# Nanobody design against a Paraglaciecola toxin

Target, a toxin from Paraglaciecola: MNVKLSKLAKEDLIDIWLYGENNLGAMSADRYLDSLDVFLRYLIHFPEKFPLRQEFQPSVRLAPFKSHLVVYIHTEKYIQIVRVLHQSMDMPNQI

Starting nanobody, numbered sequentially: EVQLVESGGGVVQPGGSLRLSCVASRITVSEIRTAWYRQTPGNQRDWLATIWPIGLIIYADSVKGRFTVSRDNAKNTVYLQMNSLRPEDTALYYCRDKTNGYWGQGTLVTVSS

Predicted starting complex, target first:
């Protein structure tokens, strides 16, 4: 089972890295991305740990990680990361 | 010992393309951050791009749109596809295991008429 990043999820991750680089330094930005990368790969082993939220269209799962929420779906072959959003964001408008 | 071996450098005309390879030994490219750098004489190494284990790739602004990183896990290799090459792209190109700090030996790219 693999993890796939949607176009928007890639952009979210790049924005997270840029924010960290500009405000905390490149080493801190890299470390945050490293820990998030480990977490995203962790979801492969527990793909249904977080409940399916059918109030969203499409239905998604929400996995909290530090100050962010990982929005993902689980298919038979892979986990697709739909978005990686800051916890303060309005979730229905971001999916 | 961890080894990173770059290849694919050479002489190319402006506007041309080259693909560089970075073959890793005793480390798995899918488990580390791999980055490409380049260096001209008398200058520091310039960061070009990084690929994370998850497959996220971040590019320096100076090469975004012209250079593309890819990875082949079966061959334990990271690639740098360089398009629309310019004379200022002439440099020694390195790959680096950014997780553990290892450098390759470099491969020379010369863009000249």
């Amino acid at each position: 089972m693999n993890v796939k990043l949607s176009k928007l999820a890639k952009e979210d991750l790049i924005d997270i890295w840029l924010y960290g680089e500009n405000n905390l330094g490149a080493m801190s930005a890299d470390r945050y991305l490293d820990s998030l990368d480990v977490f995203l790969r962790y979801l492969i082993h527990f793909p249904e740990k977080f409940p399916l939220r059918q109030e969203f269209q499409p239905s998604v799962r929400l996995a909290p990680f530090k100050s962010h929420l990982v929005v993902y779906i689980h298919t038979e072959k892979y986990i697709q990361i739909v978005r990686v959003l800051h916890q303060s964001m309005d979730m229905p408008n971001q999916i | 010992e961890v080894q990173l071996v770059e290849s694919g450098g050479g002489v190319v005309q402006p506007g041309g393309s080259l693909r560089l390879s970075c073959v890793a030994s005793r480390i798995t490219v899918s488990e580390i951050r791999t980055a490409w750098y380049r260096q001209t004489p008398g200058n520091q190494r310039d960061w070009l791009a990084t690929i994370w284990p998850i497959g996220l790739i971040i590019y320096a602004d100076s090469v975004k749109g012209r250079f593309t990183v890819s990875r082949d896990n079966a061959k334990n290799t990271v690639y740098l596809q360089m398009n629309s090459l310019r004379p200022e792209d002439t440099a020694l190109y390195y790959c680096r295991d950014k997780t553990n700090g290892y450098w390759g030996q470099g491969t020379l790219v010369t863009v000249s008429s």

All structures and outcomes below were computed, and none was confirmed by experiment.

1. The starting nanobody, the first template, received tyrosine in place of Arg33 and alanine in place of Ile54. It ranked far worse. Arg33, in CDR1, had formed salt bridges with target Asp30 and Asp34. Ile54, in CDR2, had rested against target Leu5, Asp37, Leu40 and Arg41. No reliable pose emerged, so lost charge pairing and lost hydrophobic bulk were only possible causes.

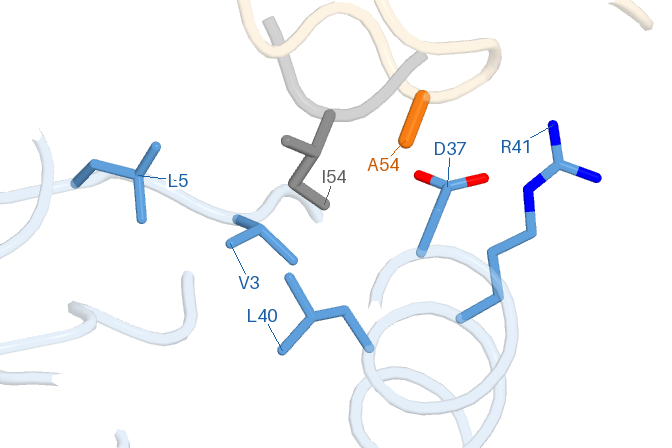
Alanine (new side chain, orange) in place of Ile54 (old, gray), with target Leu5, Asp37, Leu40 and Arg41 (blue). Each close-up shows one of several predicted models, with close polar atoms joined by dashes; the discussion ignores those that don't recur across predictions.

2. This round put glutamate in place of Arg33, valine in place of both Ile54 and Ile57, and aspartate in place of Ile58. Predicted affinity was far lower, and the pose uncertain. Glutamate was plausibly repelled by the target's two aspartates, while a carboxylate seemed a poor substitute for CDR2's Ile58, which had lain against target Trp17.

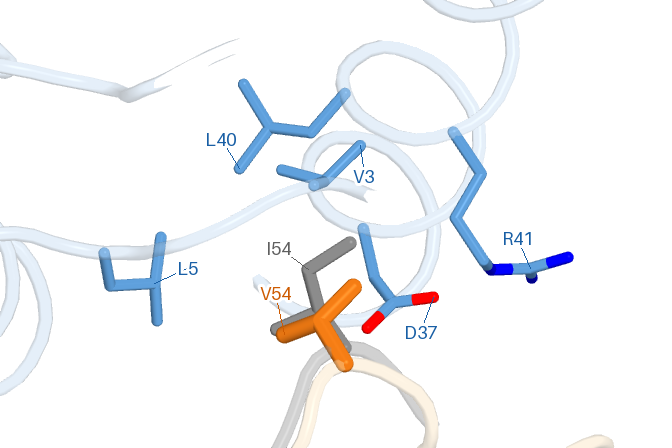
Valine in place of Ile54, overlaid on the template's pose, with target Leu5, Asp37 and Leu40.

3. With histidine in place of Arg33, valine in place of Ile54 and phenylalanine in place of Leu56, the modelled interface deteriorated sharply. Leu56, in CDR2, had contacted target Lys10 and Leu13, but the new contacts could not be trusted. Histidine, shorter than arginine and mostly neutral, probably could not maintain the salt bridges.

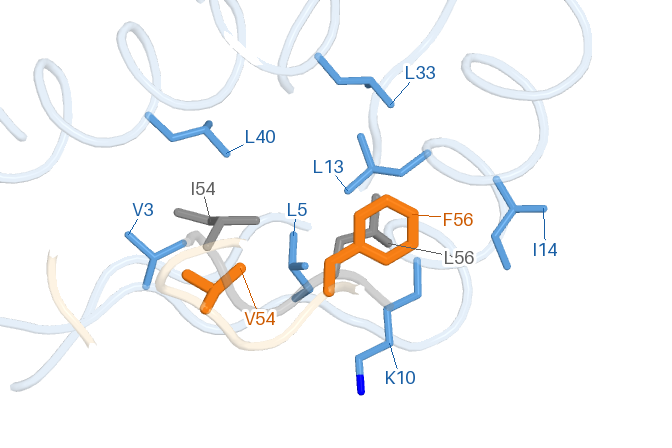
Phenylalanine in place of Leu56 and valine in place of Ile54, with target Lys10, Leu13 and Leu40.

4. Tyrosine in place of each of Arg33, Trp52 and Ile57, with histidine in place of Ile54, was predicted to be very harmful. In CDR2, Trp52 had touched target Trp17, Leu33 and Asp37 and hydrogen-bonded to target Asp34. A smaller ring may have covered that surface less well, though no dependable pose was available to show it.

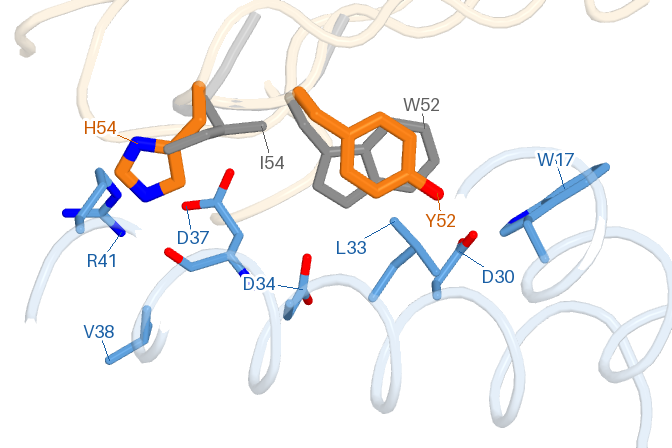
Tyrosine in place of Trp52 and histidine in place of Ile54, overlaid on the template's pose, with target Trp17, Asp34 and Asp37.

5. Proline in place of Arg33, leucine in place of Pro53, valine in place of Ile54 and phenylalanine in place of Ile58 ranked far worse. The nanobody's placement became unclear. CDR2's Pro53 had sat against target Asp37 and Arg41, where leucine might have been crowded, and proline at 33 removed both a charge and a backbone hydrogen-bond donor.

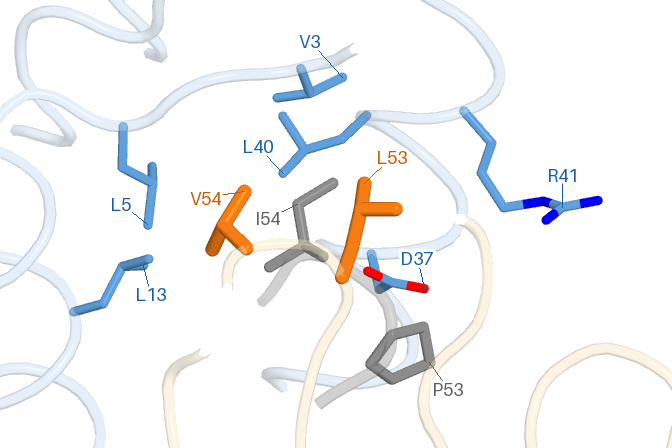
Valine in place of Ile54 and leucine in place of Pro53, with target Asp37, Leu40 and Arg41.

6. Next came leucine in place of both Arg33 and Ile57, aspartate in place of Pro53 and valine in place of Lys98. Predicted affinity was much lower, with no settled pose. Lys98, in CDR3, had shared target Asp30 with Arg33, so that carboxylate lost both salt-bridge partners, a likely contributor.

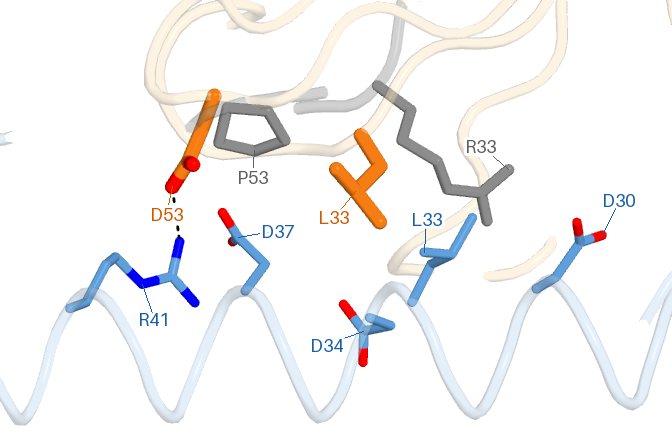
Leucine in place of Arg33 and aspartate in place of Pro53, with target Asp30, Asp34 and Asp37.

7. Aspartate in place of both Arg33 and Pro53 was predicted to be strongly harmful. The original residues had faced target Asp30, Asp34 and Asp37, an acidic stripe along one helix. The new pose was unreliable, but repulsion between like charges was a reasonable inference.

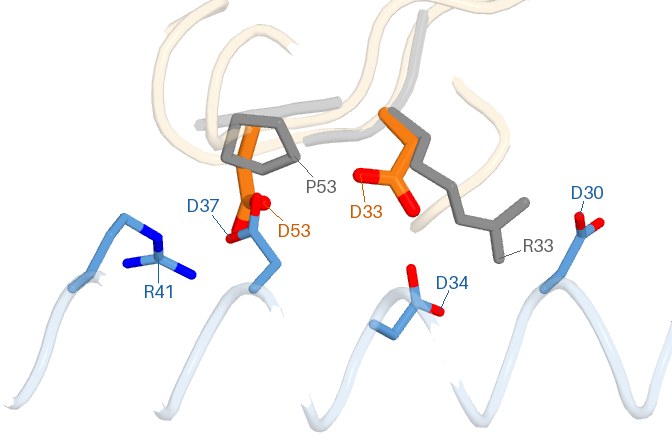
Aspartate in place of Pro53 and Arg33, overlaid on the template's pose, with target Asp30, Asp34 and Asp37.

8. Phenylalanine in place of Leu56 and threonine in place of Ile58 ranked worse. Phe56 kept target Leu13, left Lys10 and reached Ile14 and Leu33, while Thr58 still met target Trp17. The ring may have fitted awkwardly, or the smaller, more polar threonine may have covered the target's tryptophan less well.

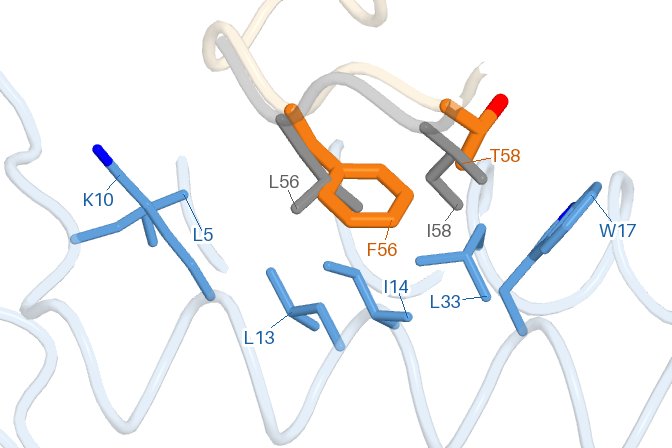
Phenylalanine in place of Leu56 and threonine in place of Ile58, with target Leu13, Ile14 and Trp17.

9. With lysine in place of Pro53, tryptophan in place of Ile54 and arginine in place of Ile57, the modelled interface deteriorated greatly. No trustworthy pose remained, even with Arg33 intact. Ile57 had only grazed target Ile14, so crowding by the larger residues at 53 and 54, near target Asp37 and Arg41, seemed the likelier cause.

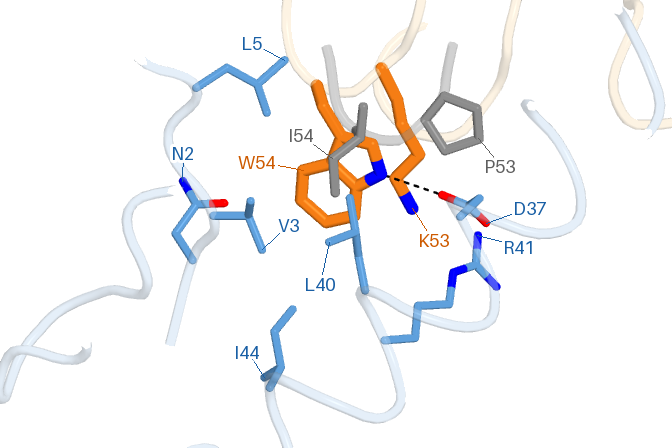
Tryptophan in place of Ile54 and lysine in place of Pro53, with target Asp37, Leu40 and Arg41.

10. Proline in place of Glu31, alanine in place of Pro53, valine in place of Ile54 and aspartate in place of Lys98 ranked better, giving a new template. Pro31, in CDR1, brushed target Arg41. Ala53 kept target Arg41 but lost Asp37. Val54 lost target Leu5 while retaining its other packing and its backbone hydrogen bond to target Asp37. Position 98 gave up its salt bridge. These changes, mostly losses, did not explain the gain.

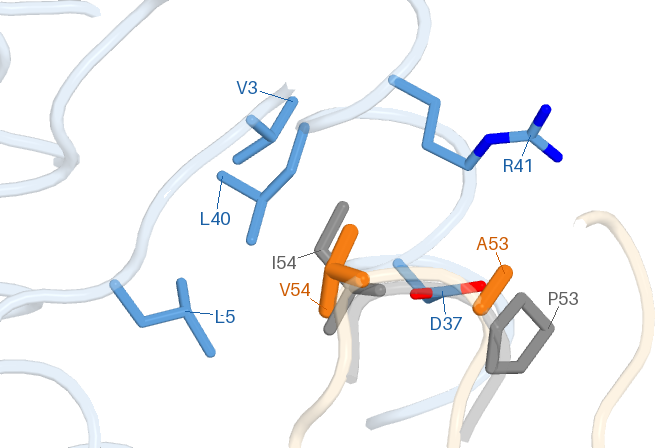
Valine in place of Ile54 and alanine in place of Pro53, with target Asp37, Leu40 and Arg41.

11. Glutamate in place of both Pro31 and Gly101 was predicted to be helpful, and both replacements entered the template. The restored Glu31 only skimmed target Arg41, as proline had, and CDR3 position 101 had no stable contact before or after. Val54 gained packing against target Leu5, suggesting an indirect benefit.

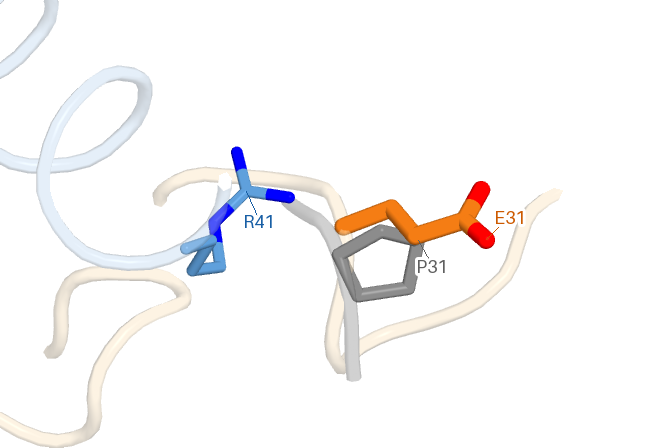
Glutamate in place of Pro31, with target Arg41.

12. The template received leucine in place of Arg33, threonine in place of Val54, serine in place of Ile57 and asparagine in place of Ile58. Predicted affinity was far lower. Val54 had nestled against target Val3, Leu5, Asp37 and Leu40, and Ile58 against target Ile14 and Trp17. The new pose was unresolved, but polar groups on these largely hydrophobic patches presumably compounded the loss of arginine.

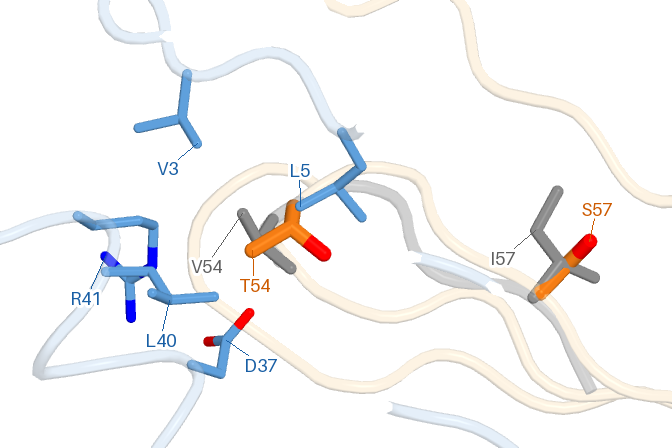
Threonine in place of Val54 and serine in place of Ile57, overlaid on the template's pose, with target Val3, Leu5 and Leu40.

13. Isoleucine in place of Arg33, leucine in place of Ala53, histidine in place of Leu56 and methionine in place of Ile57 ranked much worse. No clear placement resulted. Ala53 had lain against target Arg41, its backbone hydrogen-bonded to target Asp37, perhaps leaving little room for leucine. Isoleucine could not supply the salt bridges of Arg33.

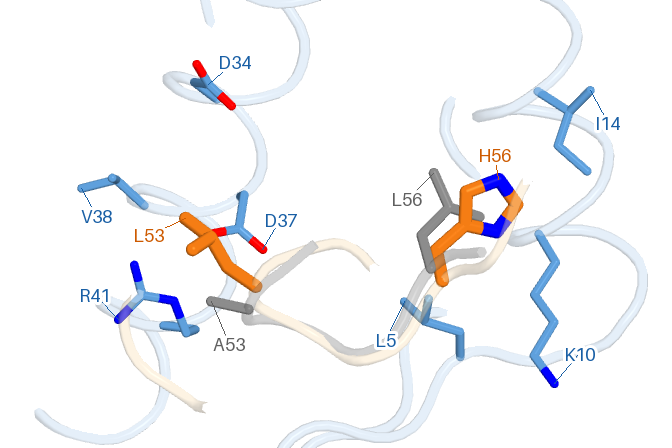
Histidine in place of Leu56 and leucine in place of Ala53, overlaid on the template's pose, with target Lys10, Asp37 and Arg41.

14. After tyrosine went in place of Arg33 and isoleucine in place of Ala53, the modelled interface deteriorated severely. Tyrosine offered no positive charge to target Asp30 and Asp34, and branched isoleucine may have pushed CDR2 away from target Asp37. The pose was too doubtful to confirm either explanation.

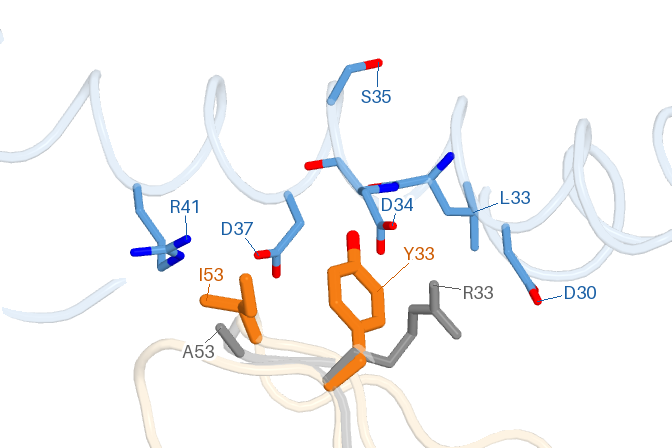
Tyrosine in place of Arg33 and isoleucine in place of Ala53, overlaid on the template's pose, with target Asp30, Asp34 and Asp37.

15. Tryptophan in place of Arg33 and methionine in place of Leu56 were together predicted to be very harmful, and gave no credible pose. Methionine was a fairly conservative replacement beside target Lys10 and Leu13, so suspicion fell mainly on exchanging arginine's salt bridges for a bulky, neutral ring.

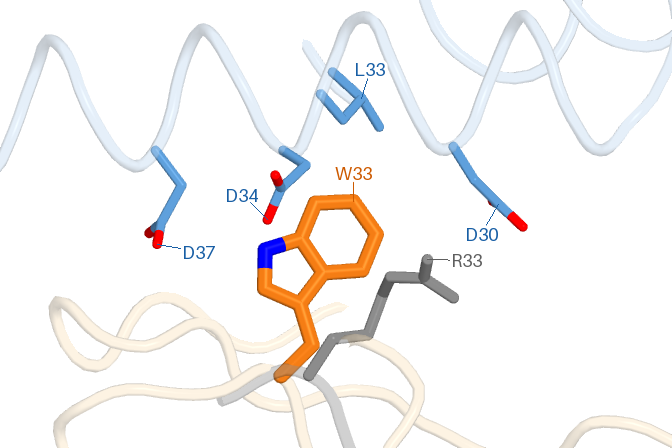
Tryptophan in place of Arg33, with target Asp30, Leu33, Asp34 and Asp37.

16. With threonine in place of Ile32, isoleucine in place of Leu56 and leucine in place of Ile58, predicted affinity was higher, and this design became the template. The pose shifted. Position 56 moved from target Lys10 and Leu13 to Val3 and Leu5, and position 58 from target Ile14 and Trp17 to Lys10. CDR1 position 32 still made no stable contact. Arg33 exchanged packing against target Asp30 for a hydrogen bond to its backbone and reached target Leu33 and Asp37. Trp52 lost target Trp17 and its hydrogen bond to target Asp34. The benefit probably came from this overall reseating, and no single replacement could be credited.

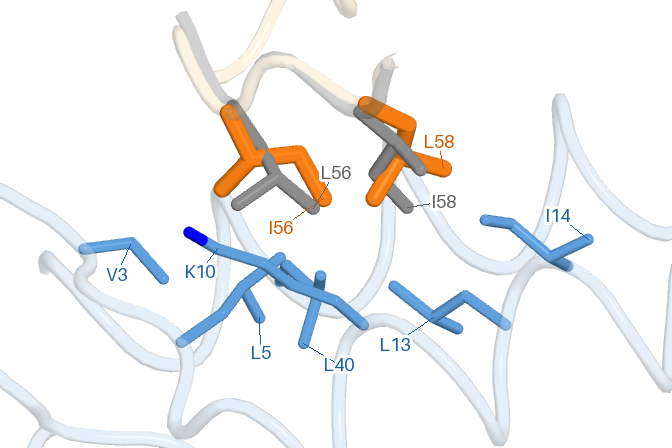
Isoleucine in place of Leu56 and leucine in place of Ile58, with the old binder overlaid on the new pose near target Val3, Leu5 and Lys10.

17. Glycine in place of Trp52, leucine in place of Ile56 and serine in place of Asp98 ranked far worse. Trp52 had covered target Leu13, Leu33, Leu36, Asp37 and Leu40, whereas glycine scarcely reached Asp37. The pose moved, bringing Leu56 onto part of that surface, and the hydrogen bonds from Arg33 to the target Asp30 backbone and from Ala53 to target Asp37 disappeared. Position 98 traded a like-charge approach to target Asp30 for a hydrogen bond to target Asp34, apparently too little to offset the missing ring.

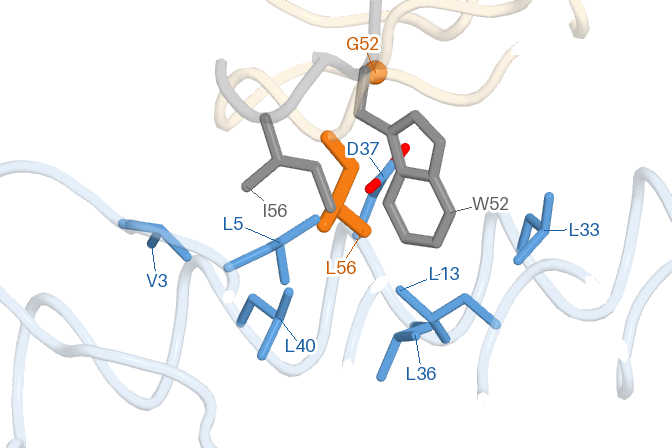
Leucine in place of Ile56 and glycine in place of Trp52, with target Leu13, Leu33, Leu36 and Leu40.

The best design was the round 16 template, which ranked far better than the start and had a confidently predicted interface. It carried the replacements Thr32, Ala53, Val54, Ile56, Leu58, Asp98 and Glu101.

Final sequence: EVQLVESGGGVVQPGGSLRLSCVASRITVSETRTAWYRQTPGNQRDWLATIWAVGIILYADSVKGRFTVSRDNAKNTVYLQMNSLRPEDTALYYCRDDTNEYWGQGTLVTVSS

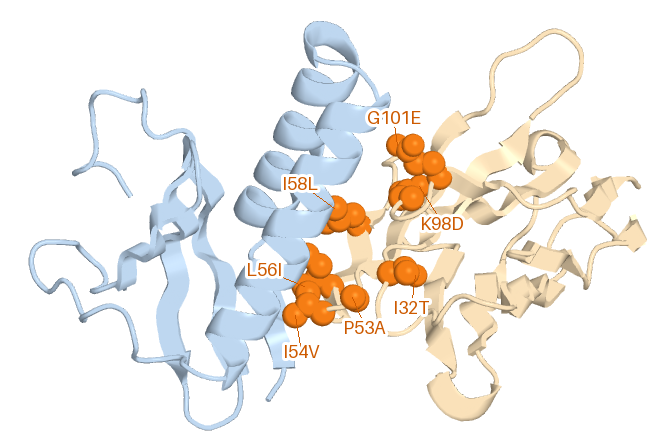
The final complex, with the target pale blue, the nanobody pale orange and side chains differing from the start as orange spheres.

Against this target, the predictions favored arginine at nanobody position 33, paired with target Asp30 and Asp34. Every design lacking it ranked far worse, although it was never replaced alone. They also favored tryptophan at 52, over the target's leucine-rich patch. Framework Trp47, never varied, covered target Ile14 and Trp17. In the final CDR3, Arg96 paired with target Asp30, Thr99 hydrogen-bonded to target Asp34, and Glu101 formed a salt bridge with target Arg31. Acidic residues at 98 and 101 were tolerated despite lying near target Asp30.

Along CDR2, the predictions favored a small residue at 53 and a compact hydrophobic one at 54, both with backbone hydrogen bonds to target Asp37, followed by branched aliphatic side chains at 56 and 58. Judging from combined replacements, they disfavored removing Arg33 or Trp52, adding bulk or charge at 53 and 54, and placing aromatic residues at 56 or polar ones at 54 and 58.